Student: Which surface of the target does this binder cover? The target is a deazaflavin-dependent nitroreductase family protein, and the binder is a 93-residue minibinder.

Target sequence: MTETPDFASLNDFNKNIVEEFRANAGVVGGPFEGRPLLLLHTTGAKSGEPRLAPLAYFHVDGKLIIIGSKAGADTNPDWVHNLRANPRAHIEIGTDAYDVVAREFSREERDEAYPKVVAEAPGFGEYQSKTSRVIPLFELARA

Starting binder: SNNLTPPDFEFFTEILWAYIVFFGDELKEIAKKFPGNKKIQKLIKEAQKLLEQVGKLLDKGDLDDFDEIQRLMKKVEKLRDEIAKEVKKAEAQ

Folding the sequences together gives this model.
């Protein structure tokens, strides 16, 4: 992707992101430069259709973690609903691609890990304070 | 646009959520680094307001908001470029 993404066409925008990710070992430019991003392949909770979501990821206590923060919005992202309905997924990360089983942290696990995610990305602390929703964490474990 | 599918819009919203998180974090770091720079602080406040507006539309999840989201994101990108220029200027001083 160039420094300024083209929002004139949604299909072209999405294609450019995926092409850049795949061509550059999982690196997307602009505000994502230097930020860890993966492509998550899920099954739509209601439709049963393939879904693709580009997500930030974190490593906490040796686990690959994704977070449903939506910058503090009051609803969960669609991929949370998809993983709750079908925890089998596939990821593209760096130059790798492999199947995973998503495991949602229990409330206790989530509360213990969340400050560690915040330490890695300090802005996440503010996001939890913006909502009464308990922002979920998922481990992506190689299947 | 007229050919939007639910999977296309879903991908779009997820990448914009990631954008909001990362740019939002970047804005906070810049604000801490240049606390006395009134121009930078004003531009950051403007960018934060636009990101909040985009986030609300994304949370609603209405495909009919796509053109408005695009319009807002063009403004966000313009502000991002402007903030980057002002940061470079401030760092050179």
């Amino acid at each position: 992707m160039t420094e300024t993404p083209d929002f004139a066409s949604l299909n072209d925008f999405n294609k450019n992101i995926v092409e850049e990710f795949r061509a550059n070992a999982g690196v997307v430019g602009g505000p994502f430069e230097g930020r860890p991003l993966l492509l998550l392949h899920t099954t739509g909770a209601k439709s049963g259709e393939p879904r693709l979501a580009p997500l930030a990821y974190f490593h906490v206590d040796g686990k690959l973690i994704i977070i449903g923060s939506k910058a503090g919005a009051d609803t969960n992202p669609d991929w949370v609903h998809n993983l709750r309905a079908n925890p089998r997924a596939h990821i593209e990360i760096g130059t790798d691609a492999y199947d995973v089983v998503a495991r949602e942290f229990s409330r206790e696990e989530r509360d213990e890990a969340y400050p560690k995610v915040v330490a890695e990305a300090p802005g996440f602390g503010e996001y939890q304070s913006k909502t009464s929703r308990v922002i979920p964490l998922f481990e992506l474990a190689r299947a | 646009s007229n050919n939007l599918t639910p999977p296309d819009f879903e991908f779009f919203t997820e990448i914009l959520w990631a954008y909001i998180v990362f740019f939002g974090d970047e804005l906070k770091e810049i604000a801490k680094k240049f606390p006395g720079n009134k121009k930078i602080q004003k531009l950051i406040k403007e960018a934060q307001k636009l990101l909040e507006q985009v986030g609300k539309l994304l949370d609603k999840g209405d495909l009919d908001d796509f053109d408005e989201i695009q319009r807002l994101m063009k403004k966000v990108e313009k502000l991002r470029d402007e903030i980057a220029k002002e940061v470079k200027k401030a760092e050179a001083q």

Tutor: The binder lays its first helix across a largely hydrophobic surface that includes the target's Phe13, Ile17, Phe32 and Pro54, bordered by charged residues and the loop from Ser69 to Ala73. Nothing here comes from an assay: the structures and all effects on binding are computed predictions.

Student: What does W17D do in the first round?

Tutor: The binder's Trp17, in helix 1, rests against the target's Lys70, Ala71 and Ala73. Predicted binding is improved, so this variant becomes the parent sequence, on which further mutations are made. Asp17 hydrogen-bonds to the backbone of target Ala71, and through its own backbone to Tyr127. Binder Glu14 and Asp25 gain hydrogen bonds to target Trp79 and Gly123, respectively. A small polar group probably suits the loop's exposed backbone better than a bulky ring.

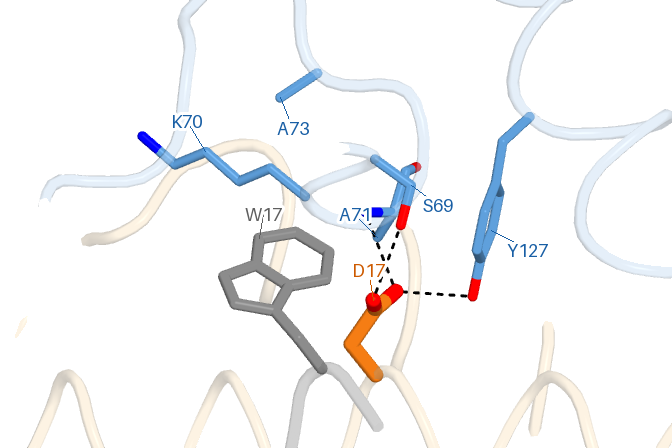
W17D, with the old side chain gray, the new one orange, and target Ser69, Lys70, Ala71, Ala73 and Tyr127 blue. Throughout, dashed lines are the polar contacts of just the one model drawn; a bond that most other predictions lack is treated as absent in the text.

Student: And F9M, earlier in that helix?

Tutor: Phe9 only grazes the target's Leu10. Predicted binding is essentially unchanged, and the parent sequence stays. Met9 is just as peripheral, which probably explains the indifference.

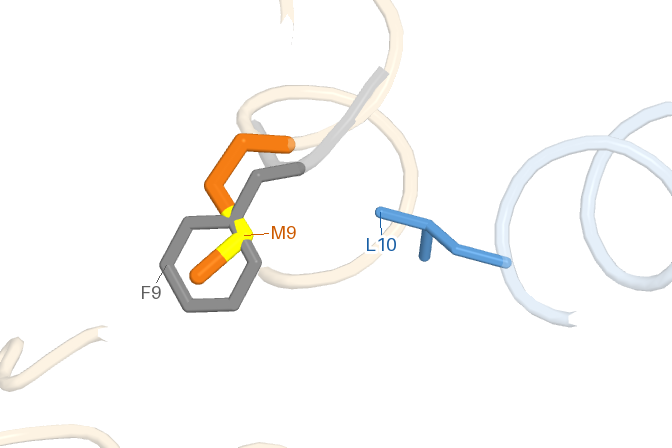
F9M beside target Leu10.

Student: What about F11S?

Tutor: Phe11, also in helix 1, nestles among the target's Asn14, Ile17, Val18, Leu52 and Pro54. The variant ranks far worse. Ser11 hydrogen-bonds to the Leu52 backbone, but that apparently cannot make up for emptying a mostly hydrophobic pocket. Binder Glu14 also comes away from target Pro54.

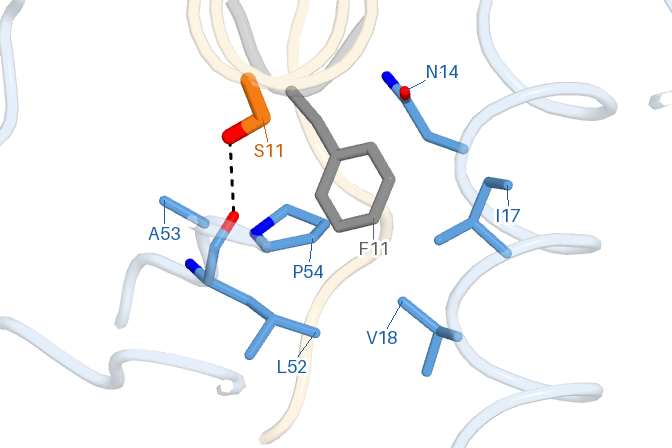
F11S among target Asn14, Ile17, Val18, Leu52 and Pro54.

Student: How does E10R fare next door?

Tutor: Glu10 lies against the target's Asp78, although both are negative. The result is a large predicted loss. Arg10 sits near the target's positive Lys70, and binder Leu4 loses contact with target Leu10. Repulsion from Lys70 may contribute, so judging a charge by its nearest neighbor alone can mislead.

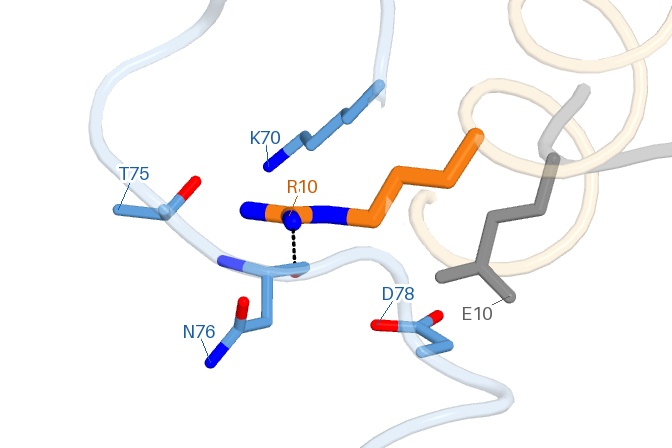
E10R with target Lys70, Thr75, Asn76 and Asp78.

Student: What happens with F11S+D25E?

Tutor: Phe11 fills its pocket, while Asp25, farther along helix 1, touches target Pro122 and hydrogen-bonds to the Gly123 backbone. Predicted binding is greatly reduced. The binder shifts, Ser11 hardly reaches target Asn14, Arg51 and Leu52, and Glu25 forms a salt bridge with target Arg35. F11S alone is already very costly, so the effect of D25E remains unclear.

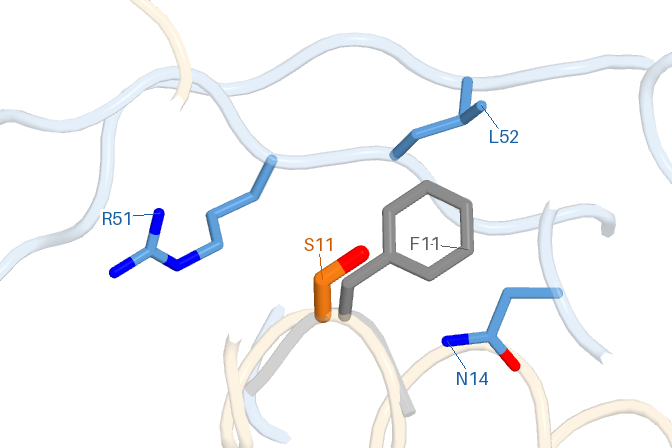
F11S near target Asn14, Arg51 and Leu52, with the old binder laid onto the new pose.

Student: And E10H+F22E?

Tutor: Glu10 adjoins target Asp78, and Phe22, in helix 1, presses against target Phe32, Arg35 and Ala56. This pair ranks far worse. The binder cannot be placed reliably, so there are no new contacts to interpret. Putting a charge where the ring sat is a plausible cause, but this round cannot separate the mutations.

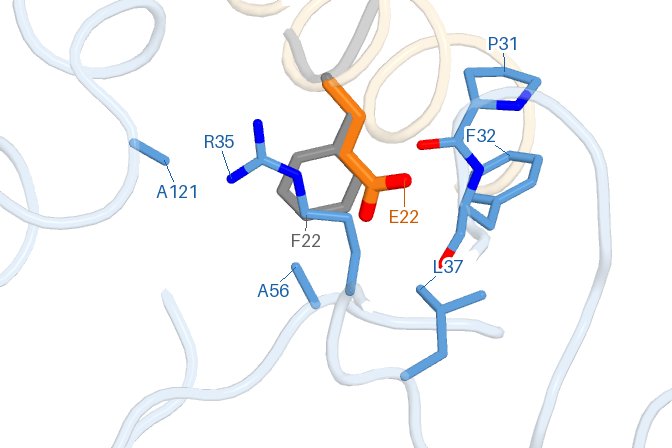
F22E near target Phe32, Arg35, Leu37 and Ala56, with the variant laid onto the earlier design's pose.

Student: What does F22K do?

Tutor: It replaces that same ring against target Phe32, Arg35 and Ala56, and is predicted to diminish binding. Lys22 instead hydrogen-bonds to target Thr2 and the Glu33 backbone, while binder Asp17 loses its hydrogen bond to target Ala71. The new polar contacts seem a poor exchange for aromatic packing.

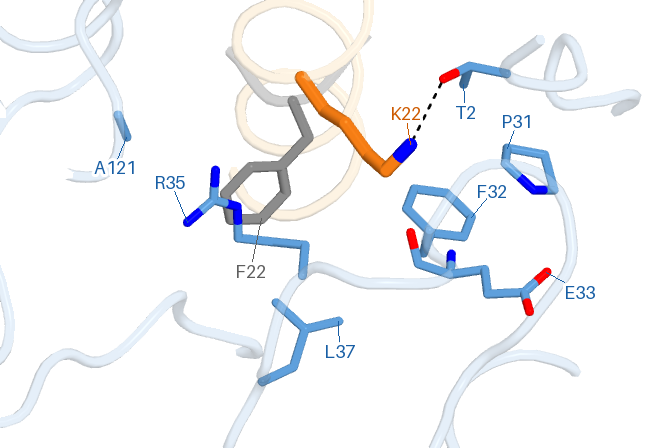
F22K with target Thr2, Phe32, Glu33 and Arg35.

Student: And F22E by itself?

Tutor: Again Phe22 starts on the patch around target Phe32. Predicted binding is sharply reduced, and no dependable bound arrangement emerges. Burying a carboxylate there is probably costly, even with target Arg35 nearby. This mutation alone could account for the result of E10H+F22E.

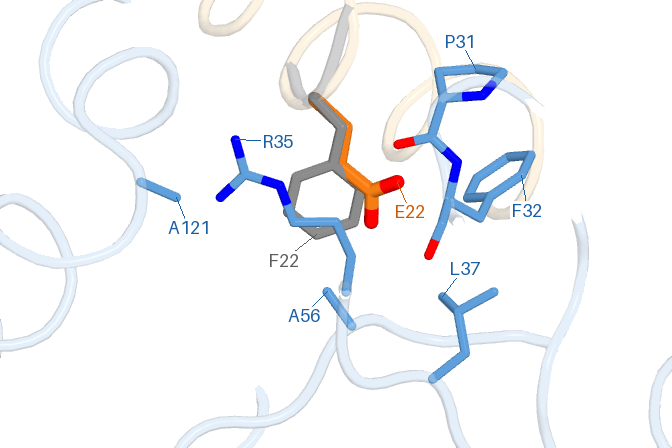
F22E laid onto the earlier design's pose, beside target Phe32, Arg35, Leu37 and Ala56.

Student: How about F11N?

Tutor: Phe11 occupies the pocket lined by target Ile17, Val18 and Pro54. The predicted loss is large. Like serine, Asn11 hydrogen-bonds to the backbone of target Leu52, and binder Leu4 and Glu14 lose packing contacts. The pocket appears to need hydrophobic bulk.

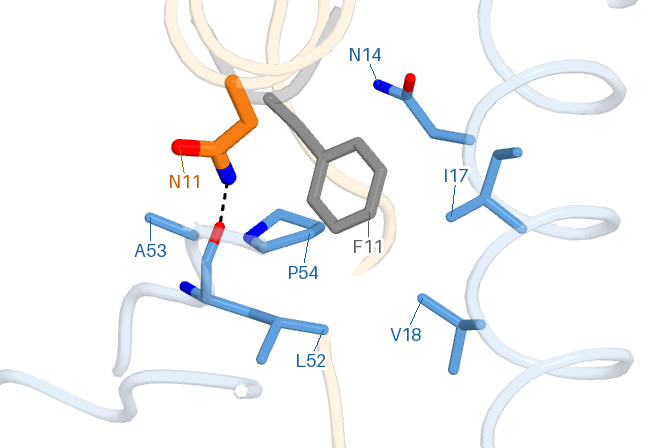
F11N among target Asn14, Ile17, Val18, Leu52 and Pro54.

Student: What comes of E10K+Y19I?

Tutor: Glu10 neighbors target Asp78, and Tyr19, in helix 1, leans on target Pro31 and Phe32. The combination ranks far worse. Yet Lys10 forms a salt bridge with Asp78 and Ile19 keeps the tyrosine's partners, so the contacts don't explain it. Every variant lacking Glu10 so far fares badly, hinting that the acid matters, but Y19I could also contribute.

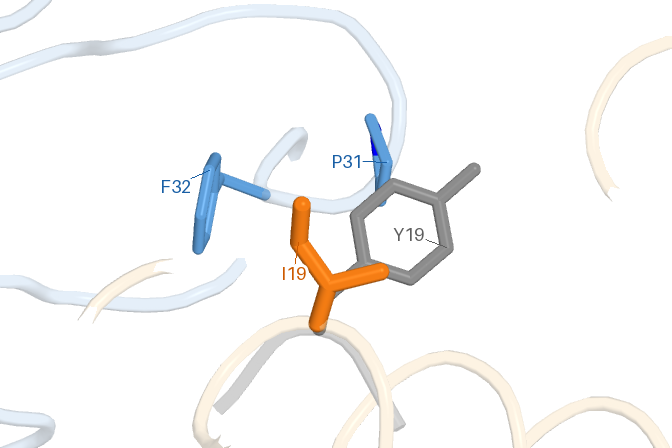
Y19I against target Pro31 and Phe32.

Student: What about L58A, in helix 2?

Tutor: Leu58 has no consistent contact with the target. The variant ranks about level with the parent sequence and is not kept. Ala58 makes no lasting contact either, suggesting that this side chain contributes little here.

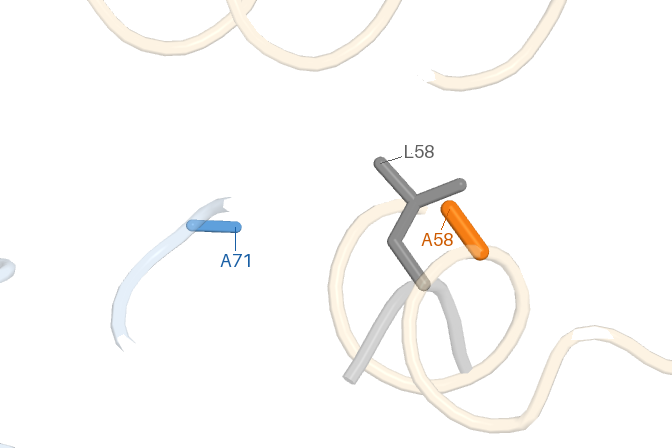
L58A near target Ala71.

Student: And its neighbor, D59A?

Tutor: Asp59 touches the target's Ala73. The mutation is predicted to boost binding, and it joins W17D in the parent sequence. Ala59 meets both Ala71 and Ala73 of the target. A methyl group probably fits these small nonpolar residues better than a charge that prefers water.

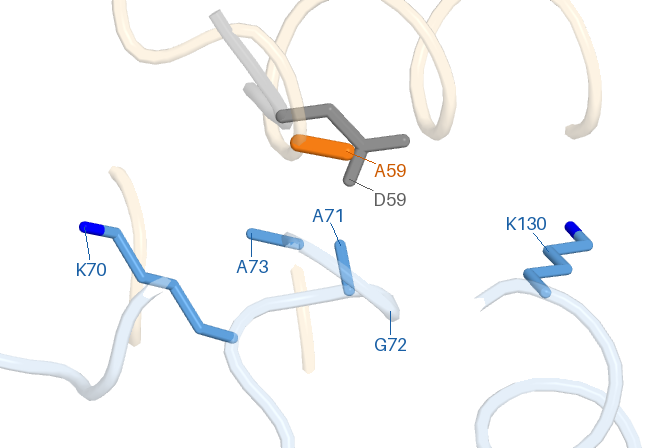
D59A beside target Lys70, Ala71, Gly72 and Ala73.

Student: What does F11N do on this new parent sequence?

Tutor: Phe11 still contacts target Asn14, Ile17, Val18, Leu52 and Pro54. Predicted binding is reduced, though less steeply than before. Asn11 again bonds to the Leu52 backbone, the binder shifts, and its Ala59 leaves target Ala71. The change at position 59 evidently doesn't make the ring dispensable.

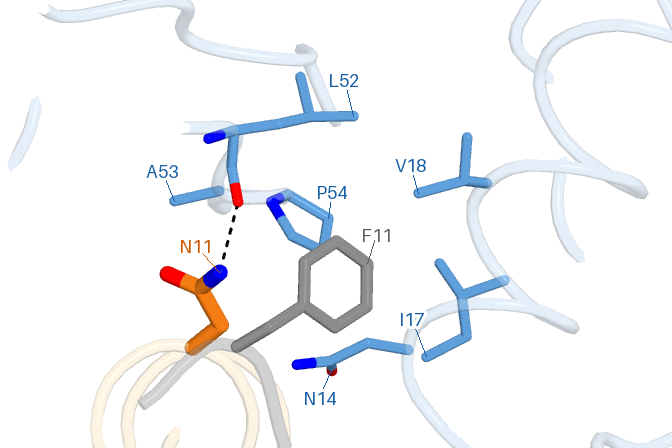
F11N with target Asn14, Ile17, Val18, Leu52 and Pro54.

Student: How does Q70M fare, in helix 3?

Tutor: Gln70 has no stable partner on the target in this parent sequence. Predicted binding is about the same, so glutamine stays. Met70 reaches target Phe13, while binder Asp17 loses a hydrogen bond to the backbone of target Lys70. The changes may offset each other.

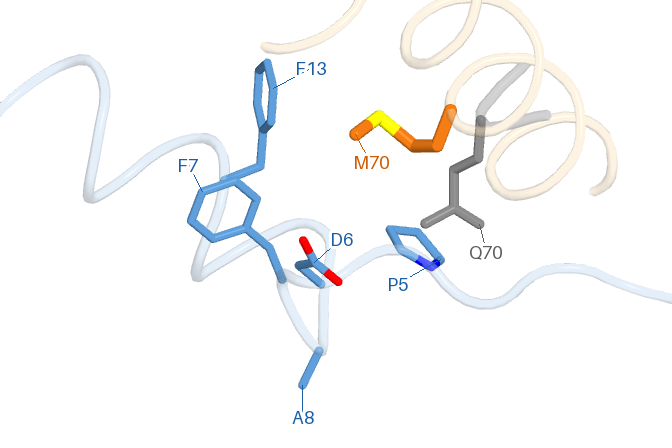
Q70M near target Phe7, Ala8 and Phe13.

Student: What about F12L+F66A?

Tutor: Phe12, in helix 1, contacts target Leu10 and Phe13, and Phe66, in helix 3, also meets Leu10. Together the mutations give a predicted gain, and both enter the parent sequence. Leu12 keeps the same partners, while Ala66 only brushes Leu10. Binder Asn2 now hydrogen-bonds to the Leu10 backbone and binder Leu16 reaches target Phe7, although some contacts with target Lys70 and Ala71 lapse. Less bulk may let the target's N-terminal segment settle closer, but neither mutation can be credited alone.

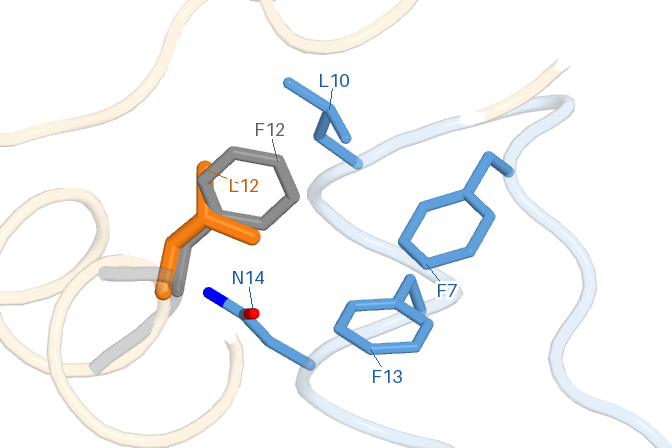
F12L with target Phe7, Leu10, Phe13 and Asn14.

Student: And F22W?

Tutor: Phe22 lies on target Phe32, Arg35 and Ala56. The ranking hardly moves, and phenylalanine is retained. Trp22 keeps those contacts and adds target Pro36 and Leu37. Set beside lysine and glutamate, this suggests that the site favors an aromatic ring but doesn't reward extra size.

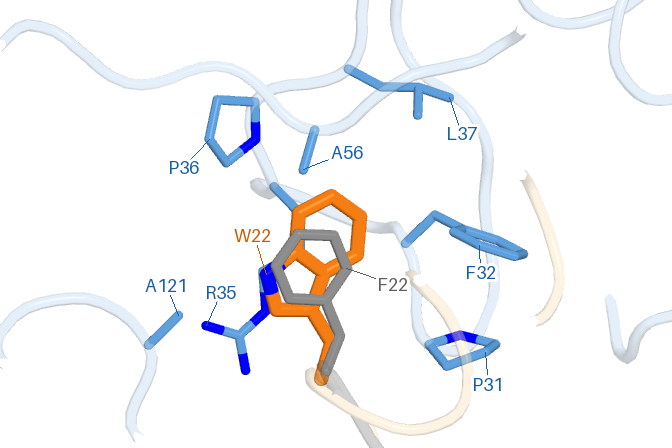
F22W against target Phe32, Arg35, Pro36, Leu37 and Ala56.

Student: What does E14F do?

Tutor: Glu14, in helix 1, touches target Pro54, Leu55 and Trp79. Predicted binding is effectively unchanged, so the parent sequence stands. Phe14 adds target Ala53 and Pro77 to those partners, while binder Leu58 loses a contact with target Ala71. The position seems tolerant, and broader contact need not mean a better rank.

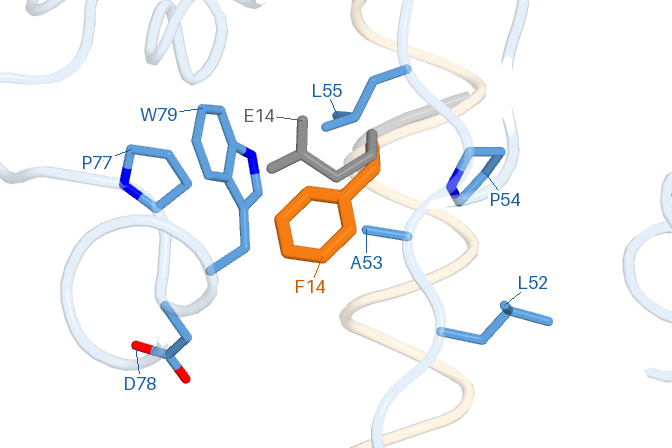
E14F among target Ala53, Pro54, Leu55, Pro77 and Trp79.

Student: Which design ranks best overall?

Tutor: The one carrying W17D+D59A+F12L+F66A. It ranks far better than the start, and its interface is predicted with confidence.

Final binder: SNNLTPPDFEFLTEILDAYIVFFGDELKEIAKKFPGNKKIQKLIKEAQKLLEQVGKLLAKGDLDDADEIQRLMKKVEKLRDEIAKEVKKAEAQ

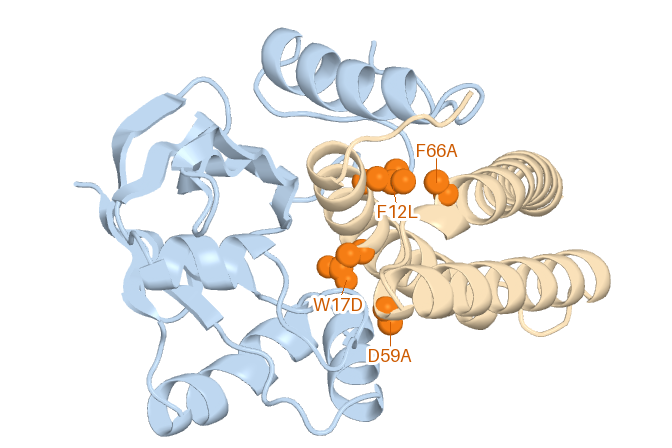
The final complex, with the target pale blue, the binder pale orange and the side chains that differ from the start as orange spheres.

Student: So what does this target want from a binder?

Tutor: The predictions favor a helix anchored by aromatic side chains: Phe11 in the pocket formed by target Ile17, Val18, Leu52 and Pro54, and phenylalanine or tryptophan at position 22 against target Phe32, Arg35 and Ala56. Binder Ile15 and Tyr19 pack between those anchors, though neither is tested alone.

Around them, smaller residues are favored: Asp17 to hydrogen-bond with the target's Ala71 loop and Tyr127, Ala59 against that same loop, and Leu12 together with Ala66 near target Leu10. The mutations tried at binder positions 9, 14, 58 and 70 make little difference.

The predictions argue against small polar residues at position 11, either charge at 22, and replacing Glu10, most clearly with arginine. At the anchors, they consistently prefer hydrophobic packing to a new hydrogen bond.